The target was the RNA polymerase sigma-70 region 2 domain-containing protein from Lactobacillus.

Target sequence: MISQNSFRKAWENRKLVGGALKAAHVRPDYHLYEDLFQEGLIVYAEMLEELATNKARTEIDKLSFKKVLWRTLNRLKREQNSVCVNAAQIWMKLTTLVKNPIGTT

Starting minibinder sequence: DDDLEIVPAPPGTEAELRALARRLGATSFRYHERGDTVYAFATREDPARPRRRYFFIFKLPRPRR

Modelled complex:
């Protein structure tokens, strides 16, 4: 469980999470932006809580940025796959003629 | 300008956590389950200034969901 102190530290440096979202090309007007940002804050706070006794703050921040970025990219892949199959996947599935309906939440 | 307030709350359903956030004046609410823990984020907007308050509401886990 993340402590109040770790959440405060993550909040005070929340630009780290915003930077990771920007690196993943997530614009602030994306409909899941707030959800991704809050998830990133939780991830960052977890990293601060778990690594505080083992690593310098600058190292924790570096690792946290990478983890938030990877979680964001993986979430975006899931959203892309549930809404629309990309062109390569469509060509690989020529026999199915699958066109996913738009409308996953 | 941005405030962080951590609200100690007993474990509750999403509906109960939303009601608590609404009593605190929140205009938005998001609910994140991670393993055995629930993290709730509530924000309040100030019409004079765009600022946010986050309310962290921790739900103690049940053994299985």
């Amino acid at each position: 469980m993340i402590s109040q102190n770790s959440f405060r530290k993550a909040w005070e440096n929340r630009k780290l999470v915003g930077g990771a979202l920007k690196a993943a090309h997530v614009r602030p007007d994306y409909h899941l932006y707030e959800d991704l940002f809050q998830e990133g804050l939780i991830v960052y706070a977890e990293m601060l809580e778990e690594l505080a006794t083992n690593k310098a703050r600058t190292e924790i921040d570096k690792l946290s940025f990478k983890k938030v970025l990877w979680r964001t990219l993986n979430r975006l892949k899931r959203e892309q796959n549930s809404v629309c199959v990309n062109a390569a996947q469509i060509w690989m599935k020529l026999t199915t003629l699958v066109k996913n309906p738009i409308g996953t939440t | 300008d941005d405030d962080l307030e951590i609200v100690p709350a007993p474990p509750g359903t999403e509906a109960e956590l939303r009601a608590l956030a609404r009593r605190l004046g929140a205009t938005s609410f998001r609910y994140h389950e991670r393993g055995d823990t629930v993290y709730a984020f509530a924000t309040r907007e100030d019409p004079a200034r765009p600022r946010r308050r986050y309310f962290f509401i921790f739900k103690l886990p049940r053994p299985r969901r």

All structures and binding changes described here were computed predictions, not experimental observations.

The first variant carried the binder mutations Pro8Asp/Phe55His, in strands 1 and 4, where neither original residue touched the target consistently. It ranked higher than the starting design and became the parent, the basis for further mutations. Asp8 hydrogen-bonded to target Gln4, His55 lay against target Trp11, and binder Ile6 gained packing with target Phe7 and Arg8. Either mutation could have been responsible.

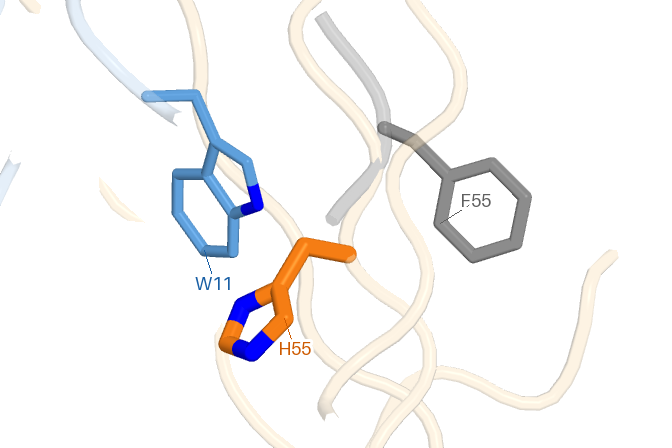
Phe55His beside target Trp11, with the old binder overlaid on the new pose, the old side chain gray, the new one orange and target residues blue. Here and below, any dashes link polar atoms that lie close in one sampled model; the text goes by what most predictions agree on, which may be fewer bonds.

Thr37Arg replaced a strand 3 threonine that rested against target Met1. This variant came out behind in the prediction and was dropped. Arginine still reached Met1, but binder Tyr39 lost its hydrogen bond to the backbone of target Ile2. The long, charged side chain may have disturbed the fit around the target's N-terminus.

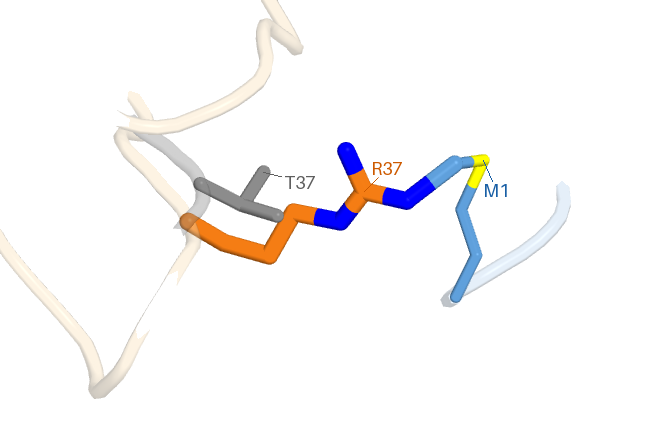
Thr37Arg beside target Met1.

In strand 1, Ile6Lys changed a residue that packed against target Gln4, Phe7 and Arg8 and hydrogen-bonded to Gln4 through its backbone. It underperformed in silico. Lys6 made no lasting contact, and the bond from binder Asp8 to target Gln4 disappeared. A positive charge probably suited neither the aromatic ring nor the neighboring arginine.

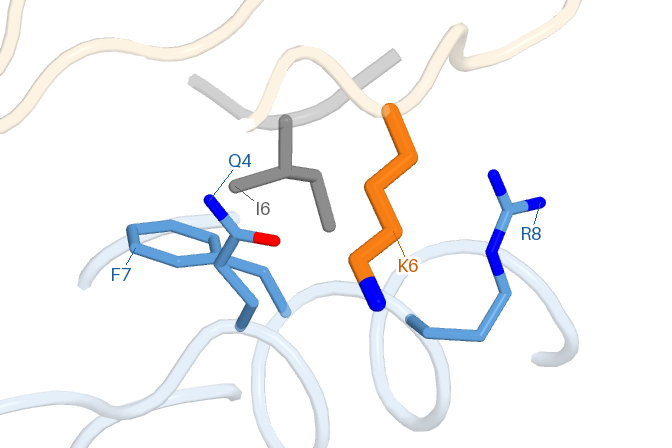
Ile6Lys with target Gln4, Phe7 and Arg8.

Ile6Met/Ile57Val altered the same isoleucine and another in strand 4, both touching target Phe7. The pair ranked lower than the parent. Both replacements still met Phe7, but Met6 lost target Arg8 and the backbone bond to target Gln4. Shape may have mattered beyond hydrophobicity, though the two effects were not separated.

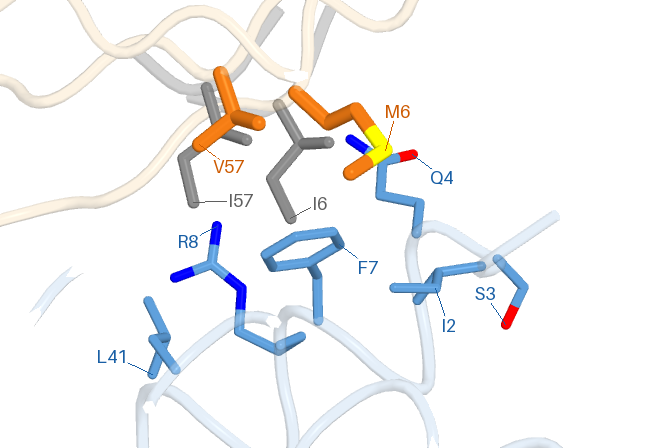
Ile6Met/Ile57Val with target Gln4, Phe7, Arg8 and Leu41.

Asp8Glu/Arg30Lys exchanged the aspartate bonded to target Gln4 and a strand 2 arginine that contacted target Asp35 and Gln38. In the prediction, it came out behind. Lys30 preserved the Asp35 salt bridge and Gln38 packing, whereas Glu8 let go of target Gln4, perhaps because its extra methylene misplaced the carboxylate.

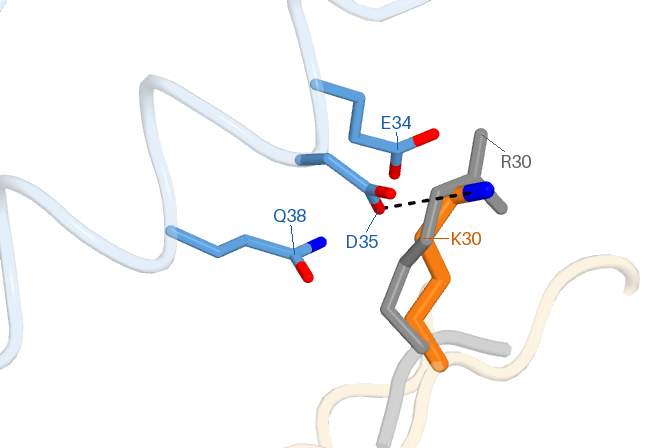
Arg30Lys with target Glu34, Asp35 and Gln38.

Leu60Ala shortened a strand 4 residue that only grazed target Met1. The variant outperformed the parent in silico and replaced it. Alanine was just as peripheral, so the contacts did not explain the gain.

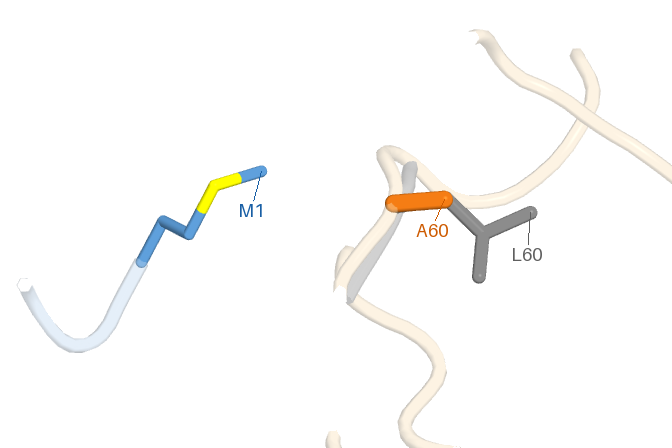
Leu60Ala near target Met1.

Arg30Lys/Phe41Ser changed the arginine, now salt-bridged to target Glu34 and Asp35, and a strand 3 ring lying against target Gln38, Leu41 and Ile42. It ranked far lower, and the binder could not be placed reliably. Small, polar serine probably left the hydrophobic patch uncovered, although Arg30Lys may have contributed.

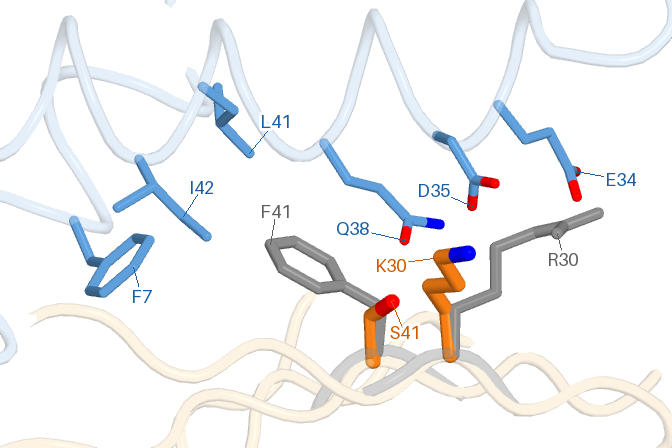
Arg30Lys/Phe41Ser overlaid on the parent's pose, with target Glu34, Asp35, Gln38, Leu41 and Ile42.

Tyr54His/Lys59Ile lay in strand 4, where Tyr54 had no regular target partner and Lys59 touched target Gln4 and Phe7 while bonding to the backbone of target Ile2. This pair came out ahead in the prediction and was carried forward. Ile59 gave up that hydrogen bond but packed against target Met1, Gln4 and Phe7, while His54 stayed out of steady contact. A nonpolar residue plausibly suited this site, though neither mutation was tested alone.

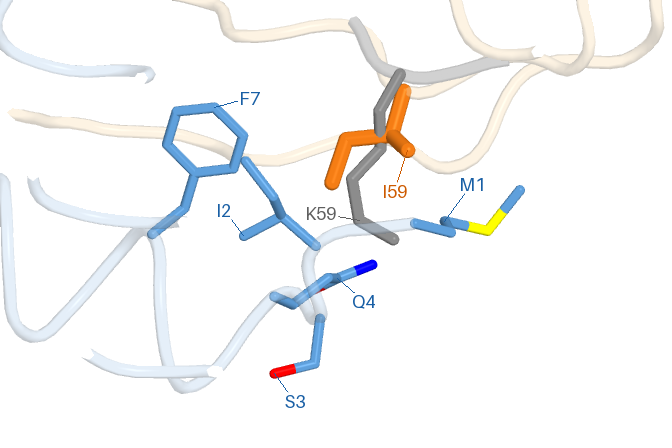
Lys59Ile with target Met1, Ile2, Gln4 and Phe7.

Leu4Pro/Ile6Leu replaced the strand 1 leucine on target Trp11 and the isoleucine on target Gln4, Phe7 and Arg8. The result ranked lower. Both positions kept their partners, but binder His32 and Arg34 lost their interactions with target Glu39. Proline, which lacks a backbone NH, may have distorted the strand and shifted the sheet.

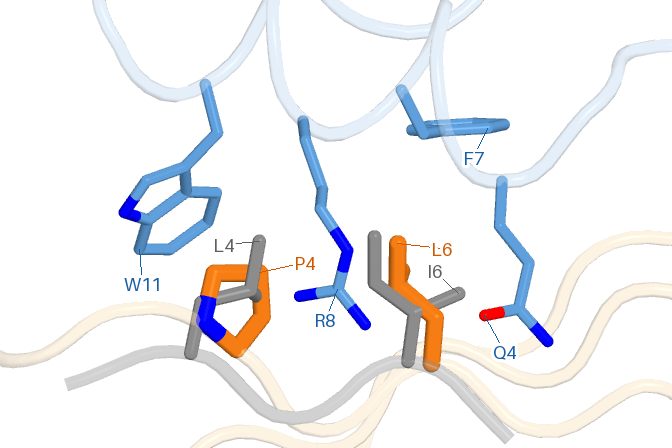
Leu4Pro/Ile6Leu with target Gln4, Phe7, Arg8 and Trp11.

His32Tyr/Phe41Val involved a strand 2 histidine hydrogen-bonded to target Gln38 and Glu39, along with the ring covering target Leu41 and Ile42. It underperformed badly in silico and yielded no dependable binding arrangement. Tyrosine may have been too long for the histidine's site, or valine too small to replace the ring.

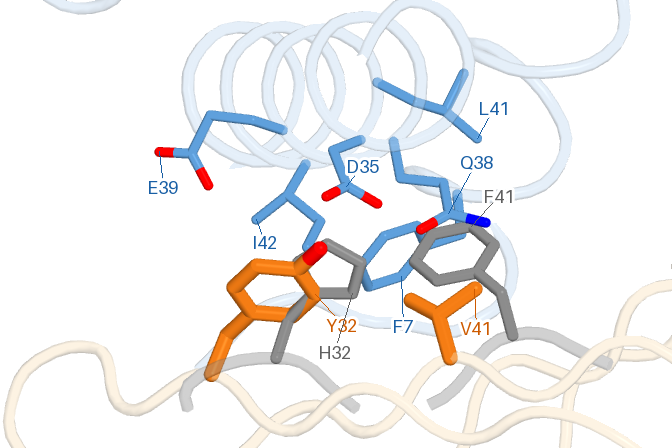
His32Tyr/Phe41Val with target Gln38, Glu39, Leu41 and Ile42.

His32Ala/Arg34Lys changed that histidine again, plus a strand 2 arginine salt-bridged to target Glu39 and Glu46. The prediction put it far behind the parent. Ala32 merely brushed target Ile42, and Lys34 kept the bridge to target Glu46 but not Glu39. Losing the histidine's hydrogen bonds was a likely part of the cost.

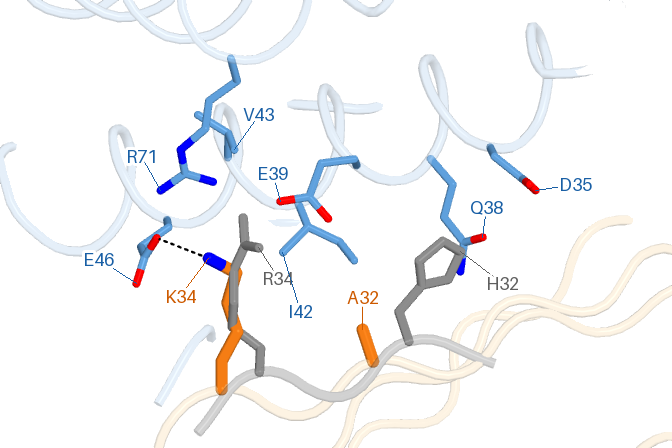
His32Ala/Arg34Lys with target Gln38, Glu39, Ile42 and Glu46.

In Leu4Ile/Ile59Phe, the original leucine touched target Trp11, and the isoleucine touched target Met1, Gln4 and Phe7. This variant ranked much lower. Ile4 added contact with target Phe7, which was also the only partner left to Phe59. Binder Tyr39 lost target Phe7 and binder Phe41 lost target Leu41, suggesting that the new shapes disrupted packing nearby.

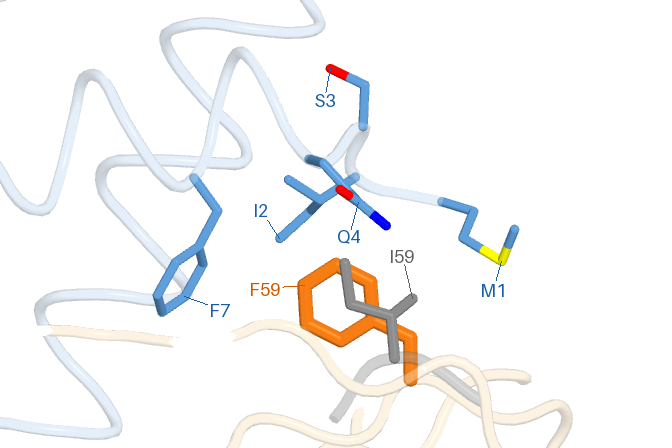
Ile59Phe with target Met1, Gln4 and Phe7.

Leu4Phe/Arg30Met enlarged the residue on target Trp11 and removed the charge paired with target Glu34 and Asp35. In silico, it underperformed by a wide margin. Phe4 lay against target Arg8 and Trp11, while binder Ile6 lost Arg8. Met30 retained the arginine's packing without its salt bridges. Lost charge pairing, crowding along strand 1, or both could have accounted for this.

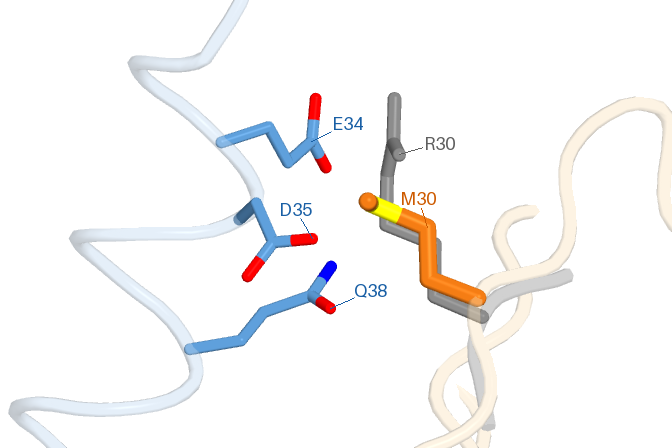
Arg30Met with target Glu34, Asp35 and Gln38.

Asp8Pro/His55Phe restored the starting residues at positions contacting target Gln4 and Trp11, respectively. It came out far behind in the prediction. Both still packed against those partners, but proline could not hydrogen-bond to Gln4 as aspartate had. This supported the value of the Asp8 and His55 pair without showing which mattered more.

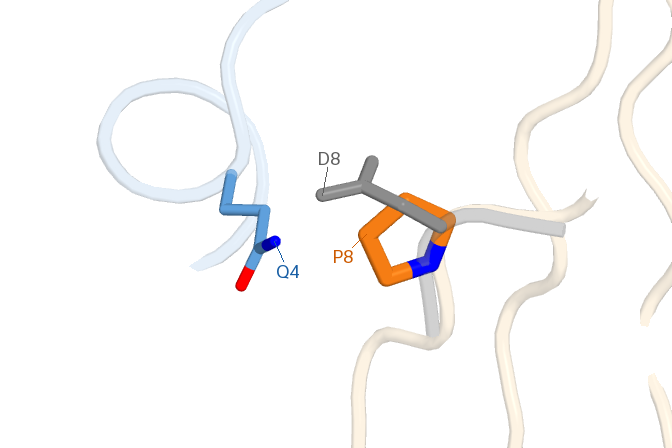
Asp8Pro beside target Gln4.

Asp8Glu/Phe41His lengthened the acid bonded to target Gln4 and swapped the ring resting on target Gln38, Leu41 and Ile42. It ranked far below the parent, with no trustworthy placement on the target. A polar imidazole was probably a poor match for the aliphatic patch, and glutamate may have added to the penalty.

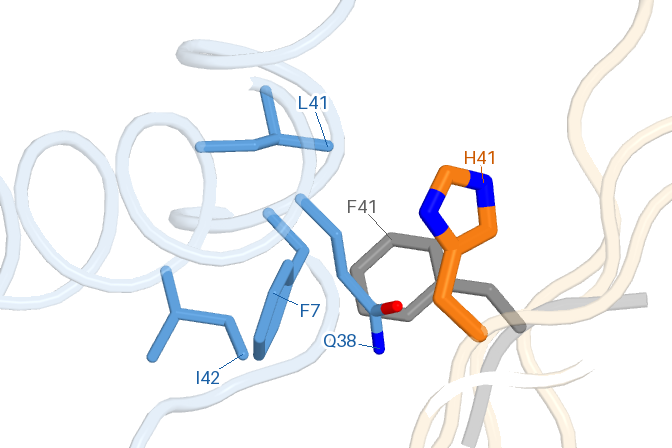
Phe41His with target Phe7, Gln38, Leu41 and Ile42.

Ile6Ala/Phe41Leu trimmed the side chain on target Gln4, Phe7 and Arg8 and the one on target Gln38, Leu41 and Ile42. The combination strongly underperformed in silico. Ala6 reached only target Gln4, and Leu41 of the binder touched target Phe7 and Gln38 but missed the aliphatic pair. Reduced hydrophobic coverage was the likely cause.

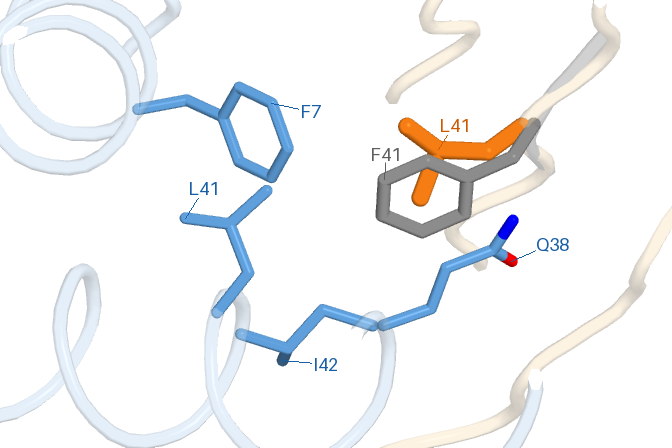
Phe41Leu with target Phe7, Gln38, Leu41 and Ile42.

Thr37Ser/Ile57Leu modified residues lying against target Met1 and Phe7, respectively. It ranked higher and became the parent. Ser37 only skimmed target Met1, which binder Pro61 now contacted, and Leu57 stayed on target Phe7. Binder Asp2 gained target Trp11, although binder Arg34 lost its bridge to target Glu39. These mixed changes offered no clear explanation.

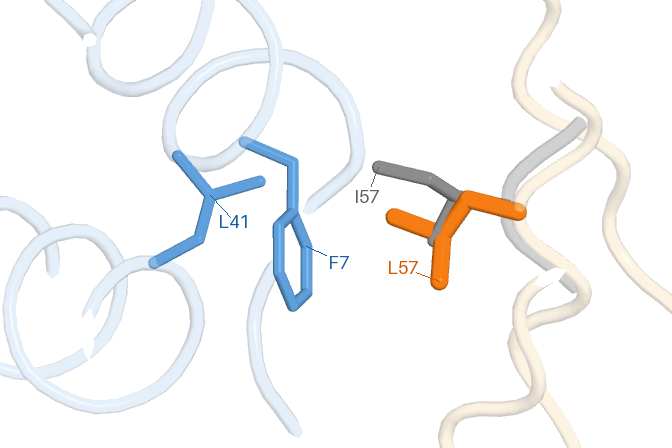
Ile57Leu with target Phe7 and Leu41.

Ser37Ile/Tyr39Asn changed the serine near target Met1 and a strand 3 tyrosine that packed against target Ile2, Phe7 and Ile42 and bonded to the Ile2 backbone. The variant fell far behind in the prediction. Ile37 packed against target Met1, but Asn39 lost target Ile2 entirely. Asparagine was probably too short, and added bulk at binder position 37 may also have hurt.

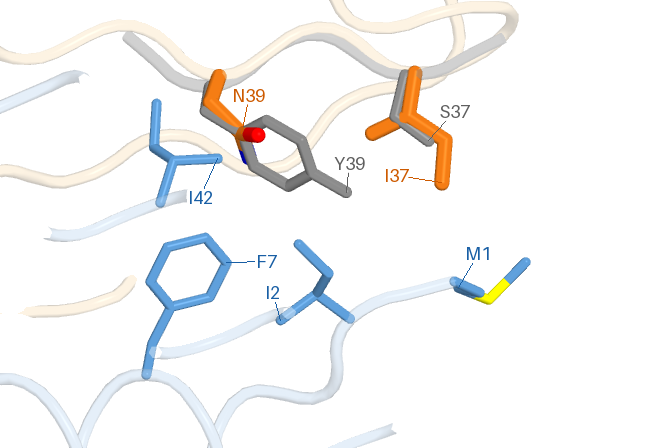
Ser37Ile/Tyr39Asn with target Met1, Ile2, Phe7 and Ile42.

The best design overall carried Pro8Asp/Thr37Ser/Tyr54His/Phe55His/Ile57Leu/Lys59Ile/Leu60Ala. It ranked far higher than the start, with a confidently predicted interface.

Final sequence: DDDLEIVDAPPGTEAELRALARRLGATSFRYHERGDSVYAFATREDPARPRRRHHFLFIAPRPRR

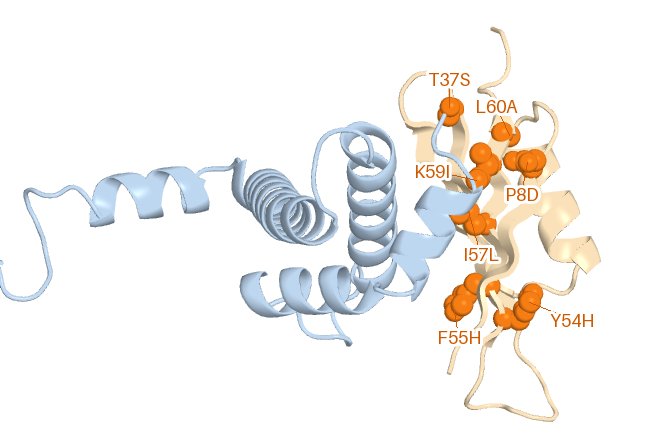
The final complex, with the target pale blue, the binder pale orange and side chains differing from the start as orange spheres.

The predictions favored a binder sheet that covered the target's hydrophobic residues with closely fitted side chains: aliphatic Ile6, Leu57 and Ile59 around target Phe7, aromatic Phe41 on target Leu41 and Ile42, Tyr39 reaching target Ile2, and Leu4 and His55 against target Trp11. Around these they favored polar partners, with Asp8 bonding to target Gln4, His32 bonding to target Gln38, and Arg30 and Arg34 pairing with target Asp35 and Glu46.

On the binder, the predictions argued against lysine at position 6 and arginine at 37. Paired mutations also suggested avoiding smaller or more polar residues at 39 and 41, a bulky ring at 59, glutamate or proline at 8, and replacements for Leu4, Arg30 or His32.